# Reading a minibinder interface on a bacterial antiterminator, change by change

The surface covered here is one face of a helix on the target, running from C9 to H21, plus the loop just before it (P6, I7, S8) and a strand edge around D41, V42 and E49. It is a mixed surface: acidic at D13, E16, D41 and E49, basic at R22 and R78, with greasy patches at I17 and M20. The target is a transcriptional antiterminator from Chitinibacteraceae, and the sequence may be only one domain of it.

Target sequence: MTDYSPISCELHDYLEIACMHRYPLLVERREAPDCLGVALDVFGRHGGEYLRLSTRDGVLDVRLDNLVAITPTEEQARFGRVEYRI

The binder is a 78-residue minibinder that uses its helices 1 and 3 for contact.

Starting binder sequence: SREEGRRRFAARVLAMLKEALRRAEEYGLDPEDRRELRALIEAIERGEYSEESLIEAKDFARRILLRVWYIEQELAAQ

Co-folded model of the target and the binder:
């Protein structure tokens, strides 16, 4: 919780929608490679708020203020690419 | 299924609302917010929700939890 910067309510809502529908997401991140994973959960814990993804390499938790963008890869998803950066 | 996803989300929102209420009571936050938190918890426990109402409830709970986080950061800076 020392340096976490909370994202807006609207941007947080997109993550909850993705988890509710279990969308596979292309996740663009700060200072890390893009990753592909199914949205499982959004939660708070010591150190900030996190998006939990099921990736082919296992479960990955991404802190929300490190998100650059998310893009559901499912054809009938309710939204397209959403930008999170600053 | 969509029903399963909504049910999972409802469980998560319920847990979040309960945590927000606990924290709001701990810090003596606005009684009106605490009453609304209790009302939302009761509605979800009765199965009275939609995707839209769950998102709104989540937003409300998150705003309260972020206010608690801010208070704790101020206290830590003293």
């Amino acid at each position: 919780m020392t340096d976490y910067s909370p994202i807006s309510c609207e941007l947080h809502d997109y993550l909850e929608i993705a988890c509710m529908h279990r969308y596979p997401l292309l996740v663009e991140r700060r200072e890390a490679p893009d990753c592909l994973g199914v949205a499982l959960d959004v939660f708070g814990r010591h150190g900030g708020e996190y998006l939990r993804l099921s990736t082919r390499d296992g479960v990955l938790d991404v802190r929300l203020d490190n998100l650059v963008a998310i893009t559901p890869t499912e054809e009938q998803a309710r939204f397209g690419r959403v930008e999170y950066r600053i | 299924s969509r029903e399963e996803g909504r049910r999972r989300f409802a469980a998560r929102v319920l847990a979040m609302l309960k945590e927000a209420l606990r924290r709001a009571e701990e810090y003596g936050l606005d009684p009106e917010d605490r009453r609304e938190l209790r009302a939302l918890i009761e509605a979800i426990e009765r199965g009275e929700y939609s995707e839209e109402s769950l998102i709104e409830a989540k937003d409300f709970a998150r705003r309260i939890l972020l206010r608690v986080w801010y208070i704790e950061q101020e206290l830590a800076a003293q």

Every structure and every binding effect below comes from computation; nobody has measured any of them. Each mutant is compared with the baseline, meaning the best design so far, and a mutant replaces the baseline only if it is predicted to bind better.

## The target's basic edge and helix face

The first mutant is R8K + E51A. In the baseline, binder R8 (helix 1) lies against target R22 despite the matching charge, while binder E51 (helix 3) rests on target M20 and forms a salt bridge with target R78. The binder with R8K + E51A is predicted to underperform the baseline by a wide margin, so the baseline stays. The model gives no trustworthy placement, so there are no new contacts to read. Alanine can't pair with R78, which may contribute, but the two changes aren't separated.

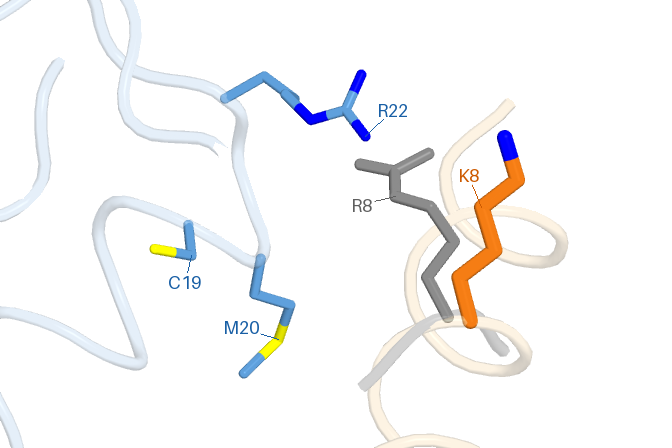
Close-up of R8K, laid onto the earlier design's pose, near target C19, M20 and R22; the old side chain is gray, the new one orange and the target's residues blue. Dashes in these pictures mark polar contacts in a single prediction; a bond that most other predictions lack is treated as absent in the text.

Next is K58V + D59L + L66D, all on helix 3. Binder K58 hydrogen-bonds to target H12, lies along H12 and E16, and forms a salt bridge with D13. Binder D59 touches target C9 but sits near the like-charged D13, and binder L66 covers target P6. Binding to the target is what we examine for this mutant, and the predicted result is a large loss relative to the baseline, which is kept. Again the pose is too uncertain to interpret. Valine has no charge to offer D13, and aspartate is a poor match for a greasy proline, but the trio can't be untangled.

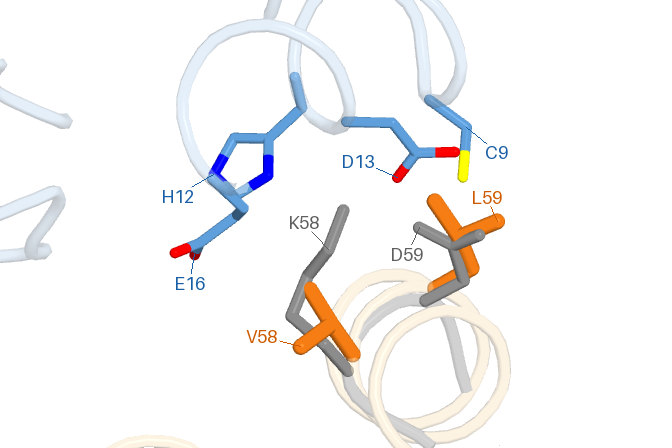
Close-up of K58V and D59L, laid onto the earlier design's pose, near target C9, H12, D13 and E16.

R12L is a single change. Binder R12 (helix 1) forms salt bridges with target E16 and D41, lies against D41, and hydrogen-bonds to the backbone of V42. If R12L is made, binding to the target is likely to be much poorer, and the baseline is unchanged. No dependable new contacts emerge. The likely reason is simple: leucine can't replace a positive charge that serves two acids.

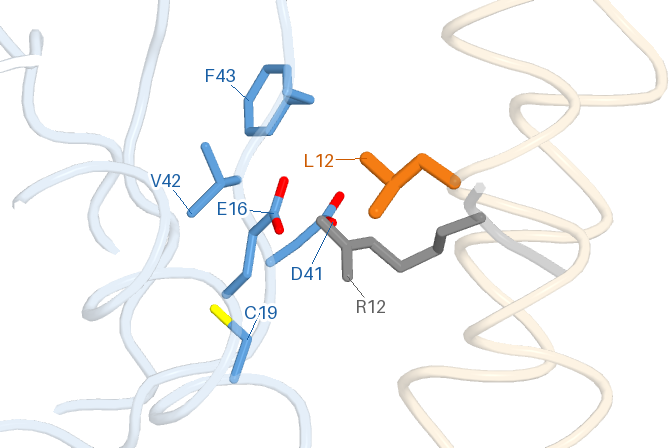
Close-up of R12L near target E16, C19, D41, V42 and F43.

## Around D13 and M20

D59N swaps an acid for its neutral near-twin. Binder D59 touches target C9 and faces the like charge of D13. If the binder is given D59N, it will likely bind the target worse, so D59 stays for now. That is odd from the contacts alone: N59 keeps its hold on C9, gains a hydrogen bond to D13 and removes the charge clash. Nothing in the modelled contacts explains the loss.

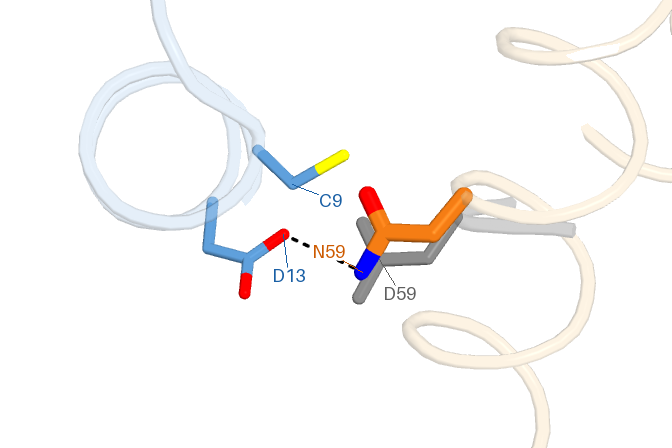
Close-up of D59N near target C9 and D13.

K58N tests that lysine by itself. In the baseline, K58 bonds to target H12, lies along H12 and E16, and pairs its charge with D13. The binder with K58N is predicted to fall far short of the baseline, which carries on as before. The complex isn't modelled reliably enough to list replacement contacts. Asparagine is polar but shorter and uncharged, so losing the pairing with D13 is a reasonable suspect.

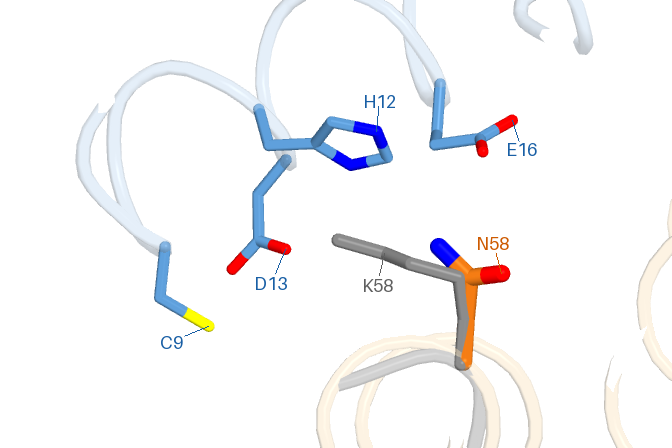
Close-up of K58N, laid onto the earlier design's pose, near target C9, H12, D13 and E16.

R2F + R6Q + F9S alters three positions on helix 1. Binder R2 only grazes target H21, and R6 only grazes M20, but F9 is buried against E16 and M20. Examined for binding, this mutant is predicted to show a large loss relative to the baseline, so none of the three is kept. The model can't place the complex with confidence. Serine is too small and polar to fill in for phenylalanine beside M20, which is the likeliest weak point, though the other two changes could matter as well.

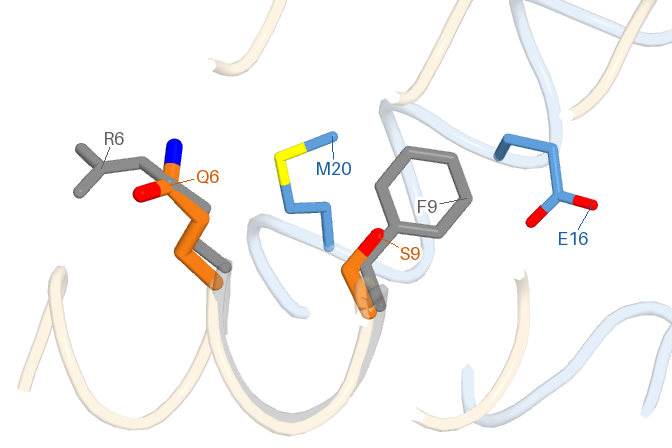
Close-up of F9S and R6Q, laid onto the earlier design's pose, near target E16 and M20.

## H12, E49 and the far end of helix 3

R62Y targets a busy residue. Binder R62 hydrogen-bonds to the backbone of target I7, lies on H12 and forms a salt bridge with E49. If R62Y is made, binding to the target is likely to be much poorer, and R62 remains. There is no firm pose to show what Y62 would touch. Tyrosine is aromatic and might still suit H12, but it carries no positive charge for E49.

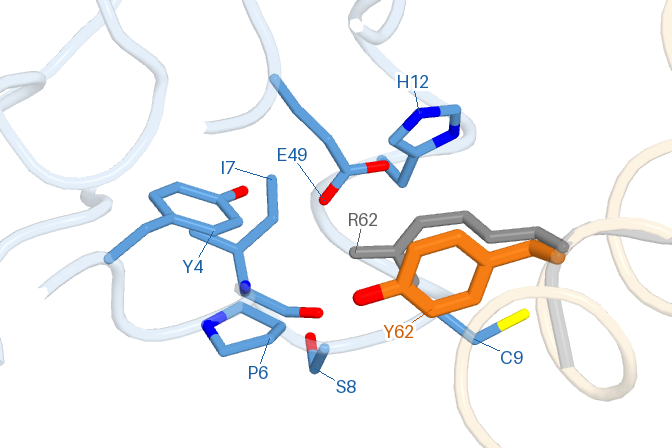
Close-up of R62Y, laid onto the earlier design's pose, near target Y4, P6, I7, S8, C9, H12 and E49.

R8Q + R62E returns to the same residue, with a second change on helix 1. R8 lies against target R22; R62 has the I7, H12 and E49 contacts just described. If the binder is given this pair, it will likely bind the target much worse, and the baseline holds. The modelled pose is unreliable here too. Glutamate would set a negative charge near the acidic E49, a plausible cause, although R8Q may share the blame.

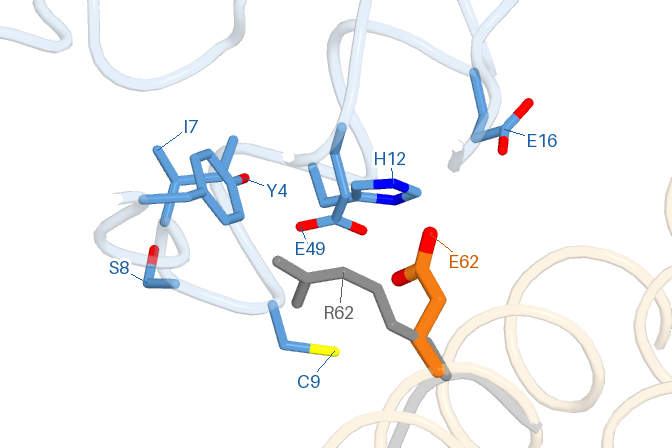
Close-up of R62E, laid onto the earlier design's pose, near target Y4, I7, S8, C9, H12, E16 and E49.

W69S changes a tryptophan near the end of helix 3 that, in this baseline, merely brushes target Y4. The binder with W69S is predicted to underperform the baseline, so W69 stays. S69 has no lasting contact, and the whole pose shifts. Binder R2 now lies on H21, R12 bonds to the backbone of L40 and E51 bonds to H21, while F9 leaves E16 and I55 leaves D13 and I17. Losing a large aromatic side chain may loosen the fit beyond its own small contact.

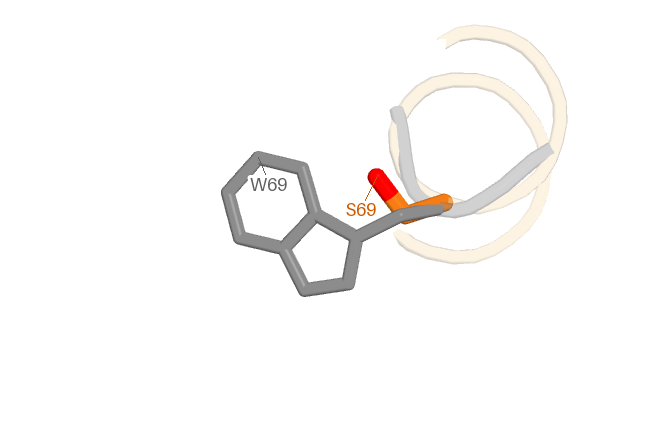
Close-up of W69S, with the old binder laid onto the new pose; no target residue is close enough to be drawn.

## C9, D13 and the H21 end

R6V + E56K + D59N brings back the asparagine with two companions. Binder R6 grazes target M20, E56 has no steady contact, and D59 touches C9 near the like-charged D13. Examined for binding, this mutant is predicted to show a gain over the baseline, so it becomes the new one. V6 now rests on M20, K56 still touches nothing steadily, and N59 keeps C9 and bonds to D13. Binder I55 loses its packing against D13 and I17. Valine suits the greasy M20, but since D59N alone is predicted to lose, the gain must depend on R6V, E56K or the combination.

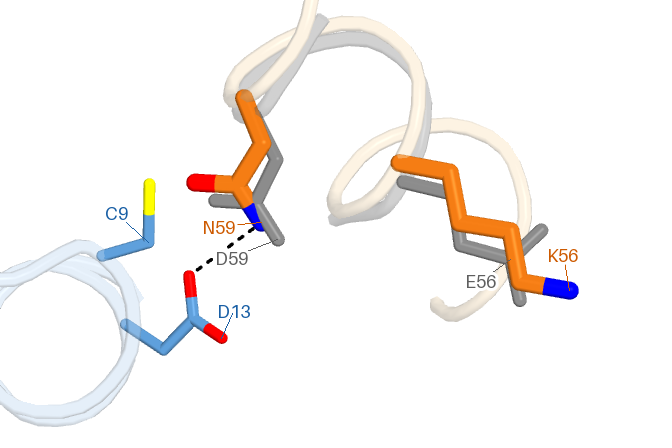
Close-up of D59N and E56K near target C9 and D13.

R2D + R67E starts from that baseline. Binder R2 brushes target H21, and R67 has no steady contact. If both changes are made, binding to the target is likely to be better, and both are carried forward. D2 forms a hydrogen bond to H21, E67 still touches nothing steadily, and the unchanged R62 adds a bond to H12. A short acid beside a histidine is a sensible polar match, but the contacts don't reveal what R67E contributes.

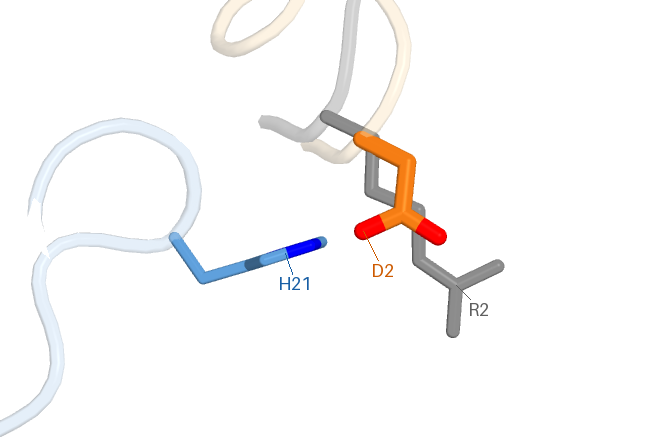
Close-up of R2D near target H21.

G5Y + R8Y puts two aromatics on helix 1. Binder G5 grazes target M20; R8 now hydrogen-bonds to the backbone of M20 as well as lying on R22. If the binder is given both tyrosines, it will likely bind the target much worse, so neither is kept. Y5 actually gains contact with M20, H21 and R22, and Y8 stays on R22. But R8's bond to M20 is gone, R12 drops its bond to the V42 backbone, and N59 leaves C9. The added bulk probably disturbs contacts elsewhere.

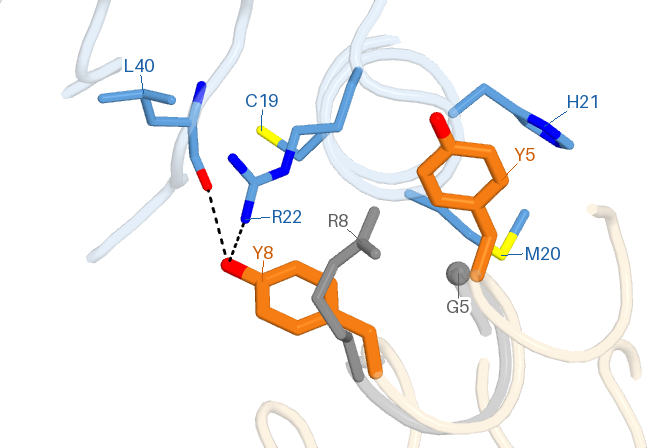
Close-up of R8Y and G5Y near target C19, M20, H21, R22 and L40.

I55L is a subtle change of shape on helix 3. Binder I55 just grazes target D13 in the current baseline. The binder with I55L is predicted to outbind the baseline, and leucine is carried forward. L55 now lies against both D13 and I17. Both residues are greasy and similar in size, so the likely difference is how the side chain's shape meets I17.

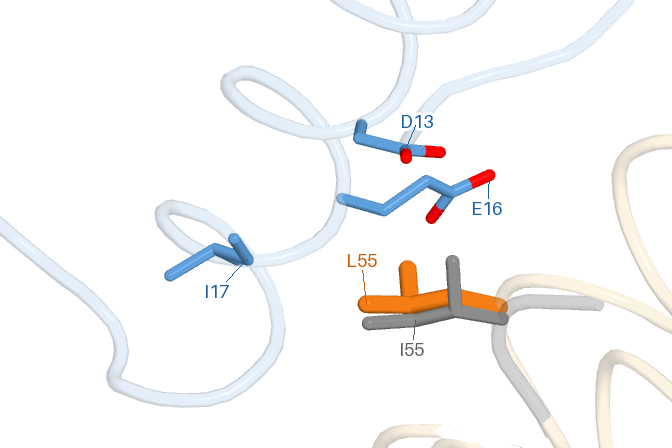
Close-up of I55L near target D13, E16 and I17.

## From the I7 loop to the strand edge

R62K keeps the charge and changes the head group. Binder R62 now bonds to the I7 backbone and to H12, lies on H12 and pairs with E49. Examined for binding, this mutant is predicted to show a large loss relative to the baseline, so arginine stays. K62 keeps H12 and the E49 salt bridge but loses both hydrogen bonds. D2 and E51 pick up contacts with H21, while R8 loses M20 and R22, and L66 loses P6. Lysine has fewer hydrogen-bonding groups than arginine, which fits the loss.

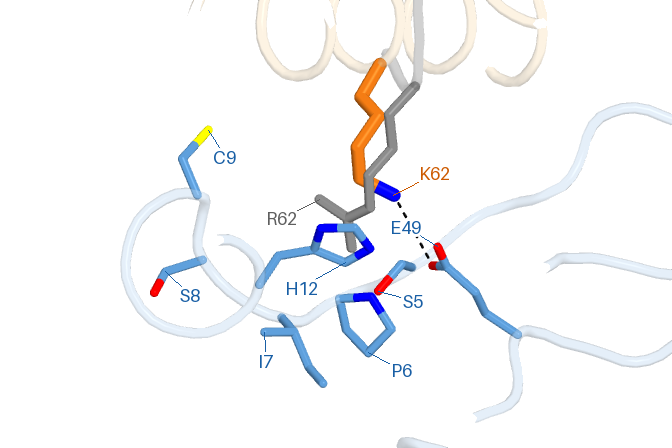
Close-up of R62K near target S5, P6, I7, S8, C9, H12 and E49.

F9M + R12Y + K58L changes three contact residues together. Binder F9 covers target E16 and M20, R12 pairs with E16 and D41 and bonds to the V42 backbone, and K58 serves H12, D13 and E16. If all three are made, binding to the target is likely to be much poorer, and the baseline stands. No believable pose results. Two positive charges facing acids disappear at once, a probable cause; the effect of F9M can't be judged.

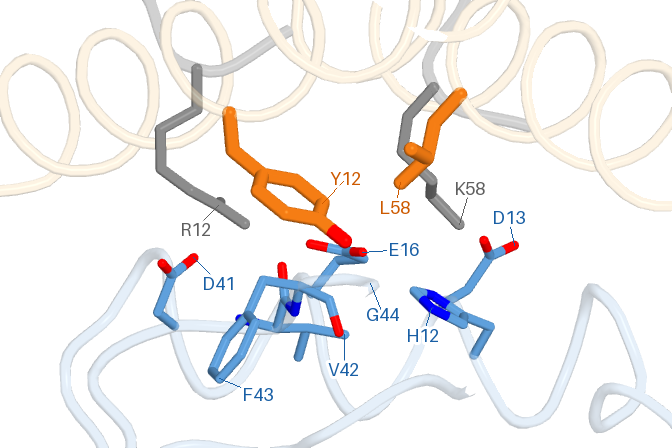
Close-up of R12Y and K58L near target H12, D13, E16, D41, V42, F43 and G44.

G5N + E51M + L55V spans both helices. Binder G5 grazes target M20, E51 touches M20 and pairs with R78, and L55 covers D13 and I17. If the binder is given these changes, it will likely bind the target much worse, and none is adopted. N5 reaches M20 and bonds to H21, and M51 keeps M20 but not R78. V55 only skims D13. D2 loses H21, R8 loses its packing on R22, and R12 loses the V42 backbone. The missing E51–R78 charge pair and the smaller valine are both plausible causes.

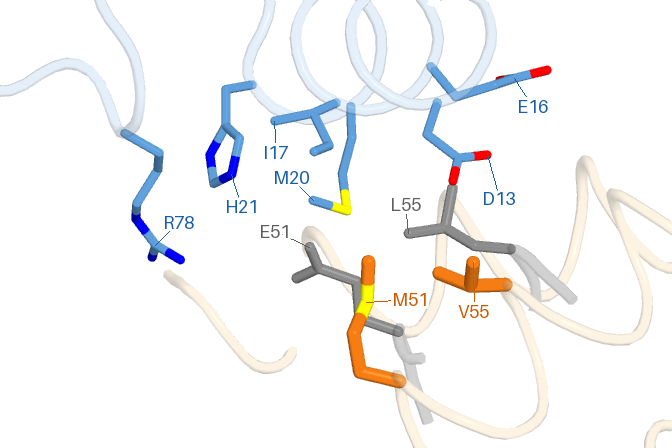
Close-up of E51M and L55V near target D13, E16, I17, M20, H21 and R78.

R62L + W69N works on the end of helix 3. Binder R62 holds I7, H12 and E49 as before, and in this baseline W69 lies against target G44, G47 and E49. The binder with R62L + W69N is predicted to trail the baseline badly, so both original residues stay. The modelled complex is too uncertain to read. Leucine gives up the charge that pairs with E49, though W69N may add to the damage.

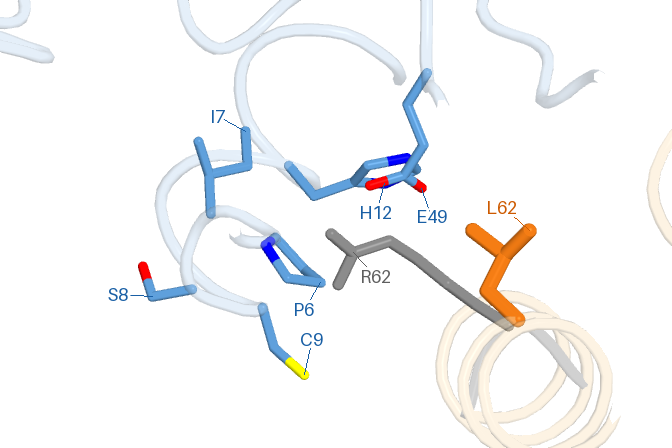
Close-up of R62L, laid onto the earlier design's pose, near target P6, I7, S8, C9, H12 and E49.

L55R + K58N + L66I again mixes changes on helix 3. Binder L55 covers target D13 and I17, K58 serves H12, D13 and E16, and L66 rests on P6. Examined for binding, this mutant is predicted to show a large loss relative to the baseline, which is retained. R55 forms a salt bridge with D13 and touches I17, but sits near the like-charged R78. N58 only skims H12 and E16, I66 keeps P6, R12 loses the V42 backbone and W69 loses G47. A new charge pair at 55 apparently doesn't make up for losing the one at 58.

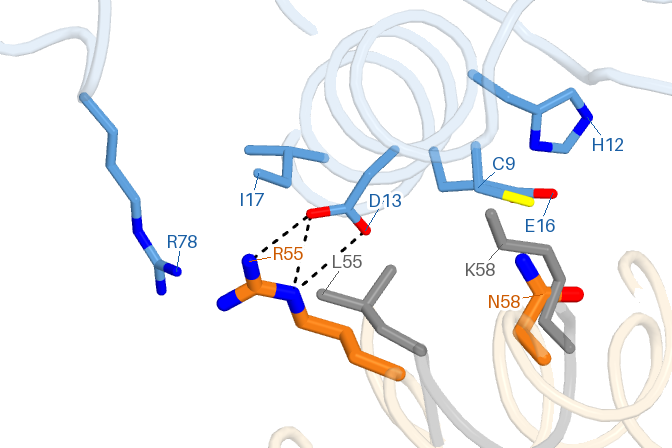
Close-up of K58N and L55R near target C9, H12, D13, E16, I17 and R78.

The best design overall therefore carries R2D + R6V + I55L + E56K + D59N + R67E, and is predicted to bind far better than the starting design.

Final binder sequence: SDEEGVRRFAARVLAMLKEALRRAEEYGLDPEDRRELRALIEAIERGEYSEESLLKAKNFARRILLEVWYIEQELAAQ

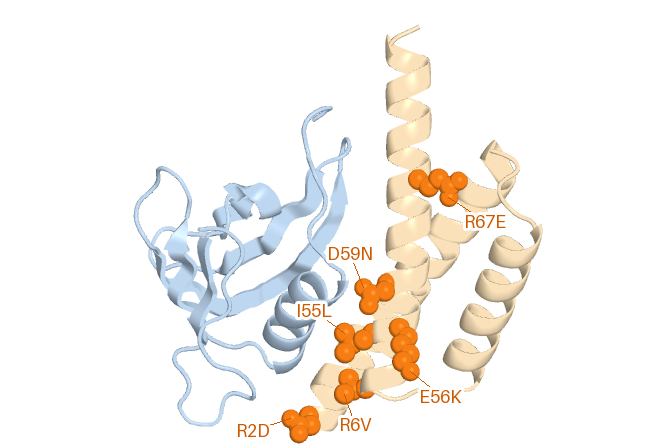
The whole final complex, with the target in pale blue, the binder in pale orange, and the side chains that differ from the start shown as orange spheres.

## What this target wants from a binder

The predictions favor long, positively charged side chains facing the target's acids. Binder R12 serves E16 and D41, K58 serves D13, and R62 serves E49. Single changes at each are predicted to cost a lot, and R62K suggests that charge alone isn't enough at 62, where arginine's hydrogen bonds to I7 and H12 also seem to count.

Between those charges, the predictions favor greasy side chains. Leucine at 55 is preferred to isoleucine against I17. F9 sits well on M20, although its replacements were only tried in company. W69 is worth keeping, even when its direct contact looks minor.

Other positions are less settled. E51 pairs with R78, and D2 bonds to H21, but neither was tested alone. N59 is predicted to hurt by itself yet appears in an improved combination, so its value may depend on its neighbors. Larger residues at G5 gain contacts but appear only in mutants predicted to lose.

What to avoid, on these predictions, is removing the positive charge at 12, 58 or 62, or judging a change only by the contacts it adds. Several mutants gain a contact locally while losing others across the interface.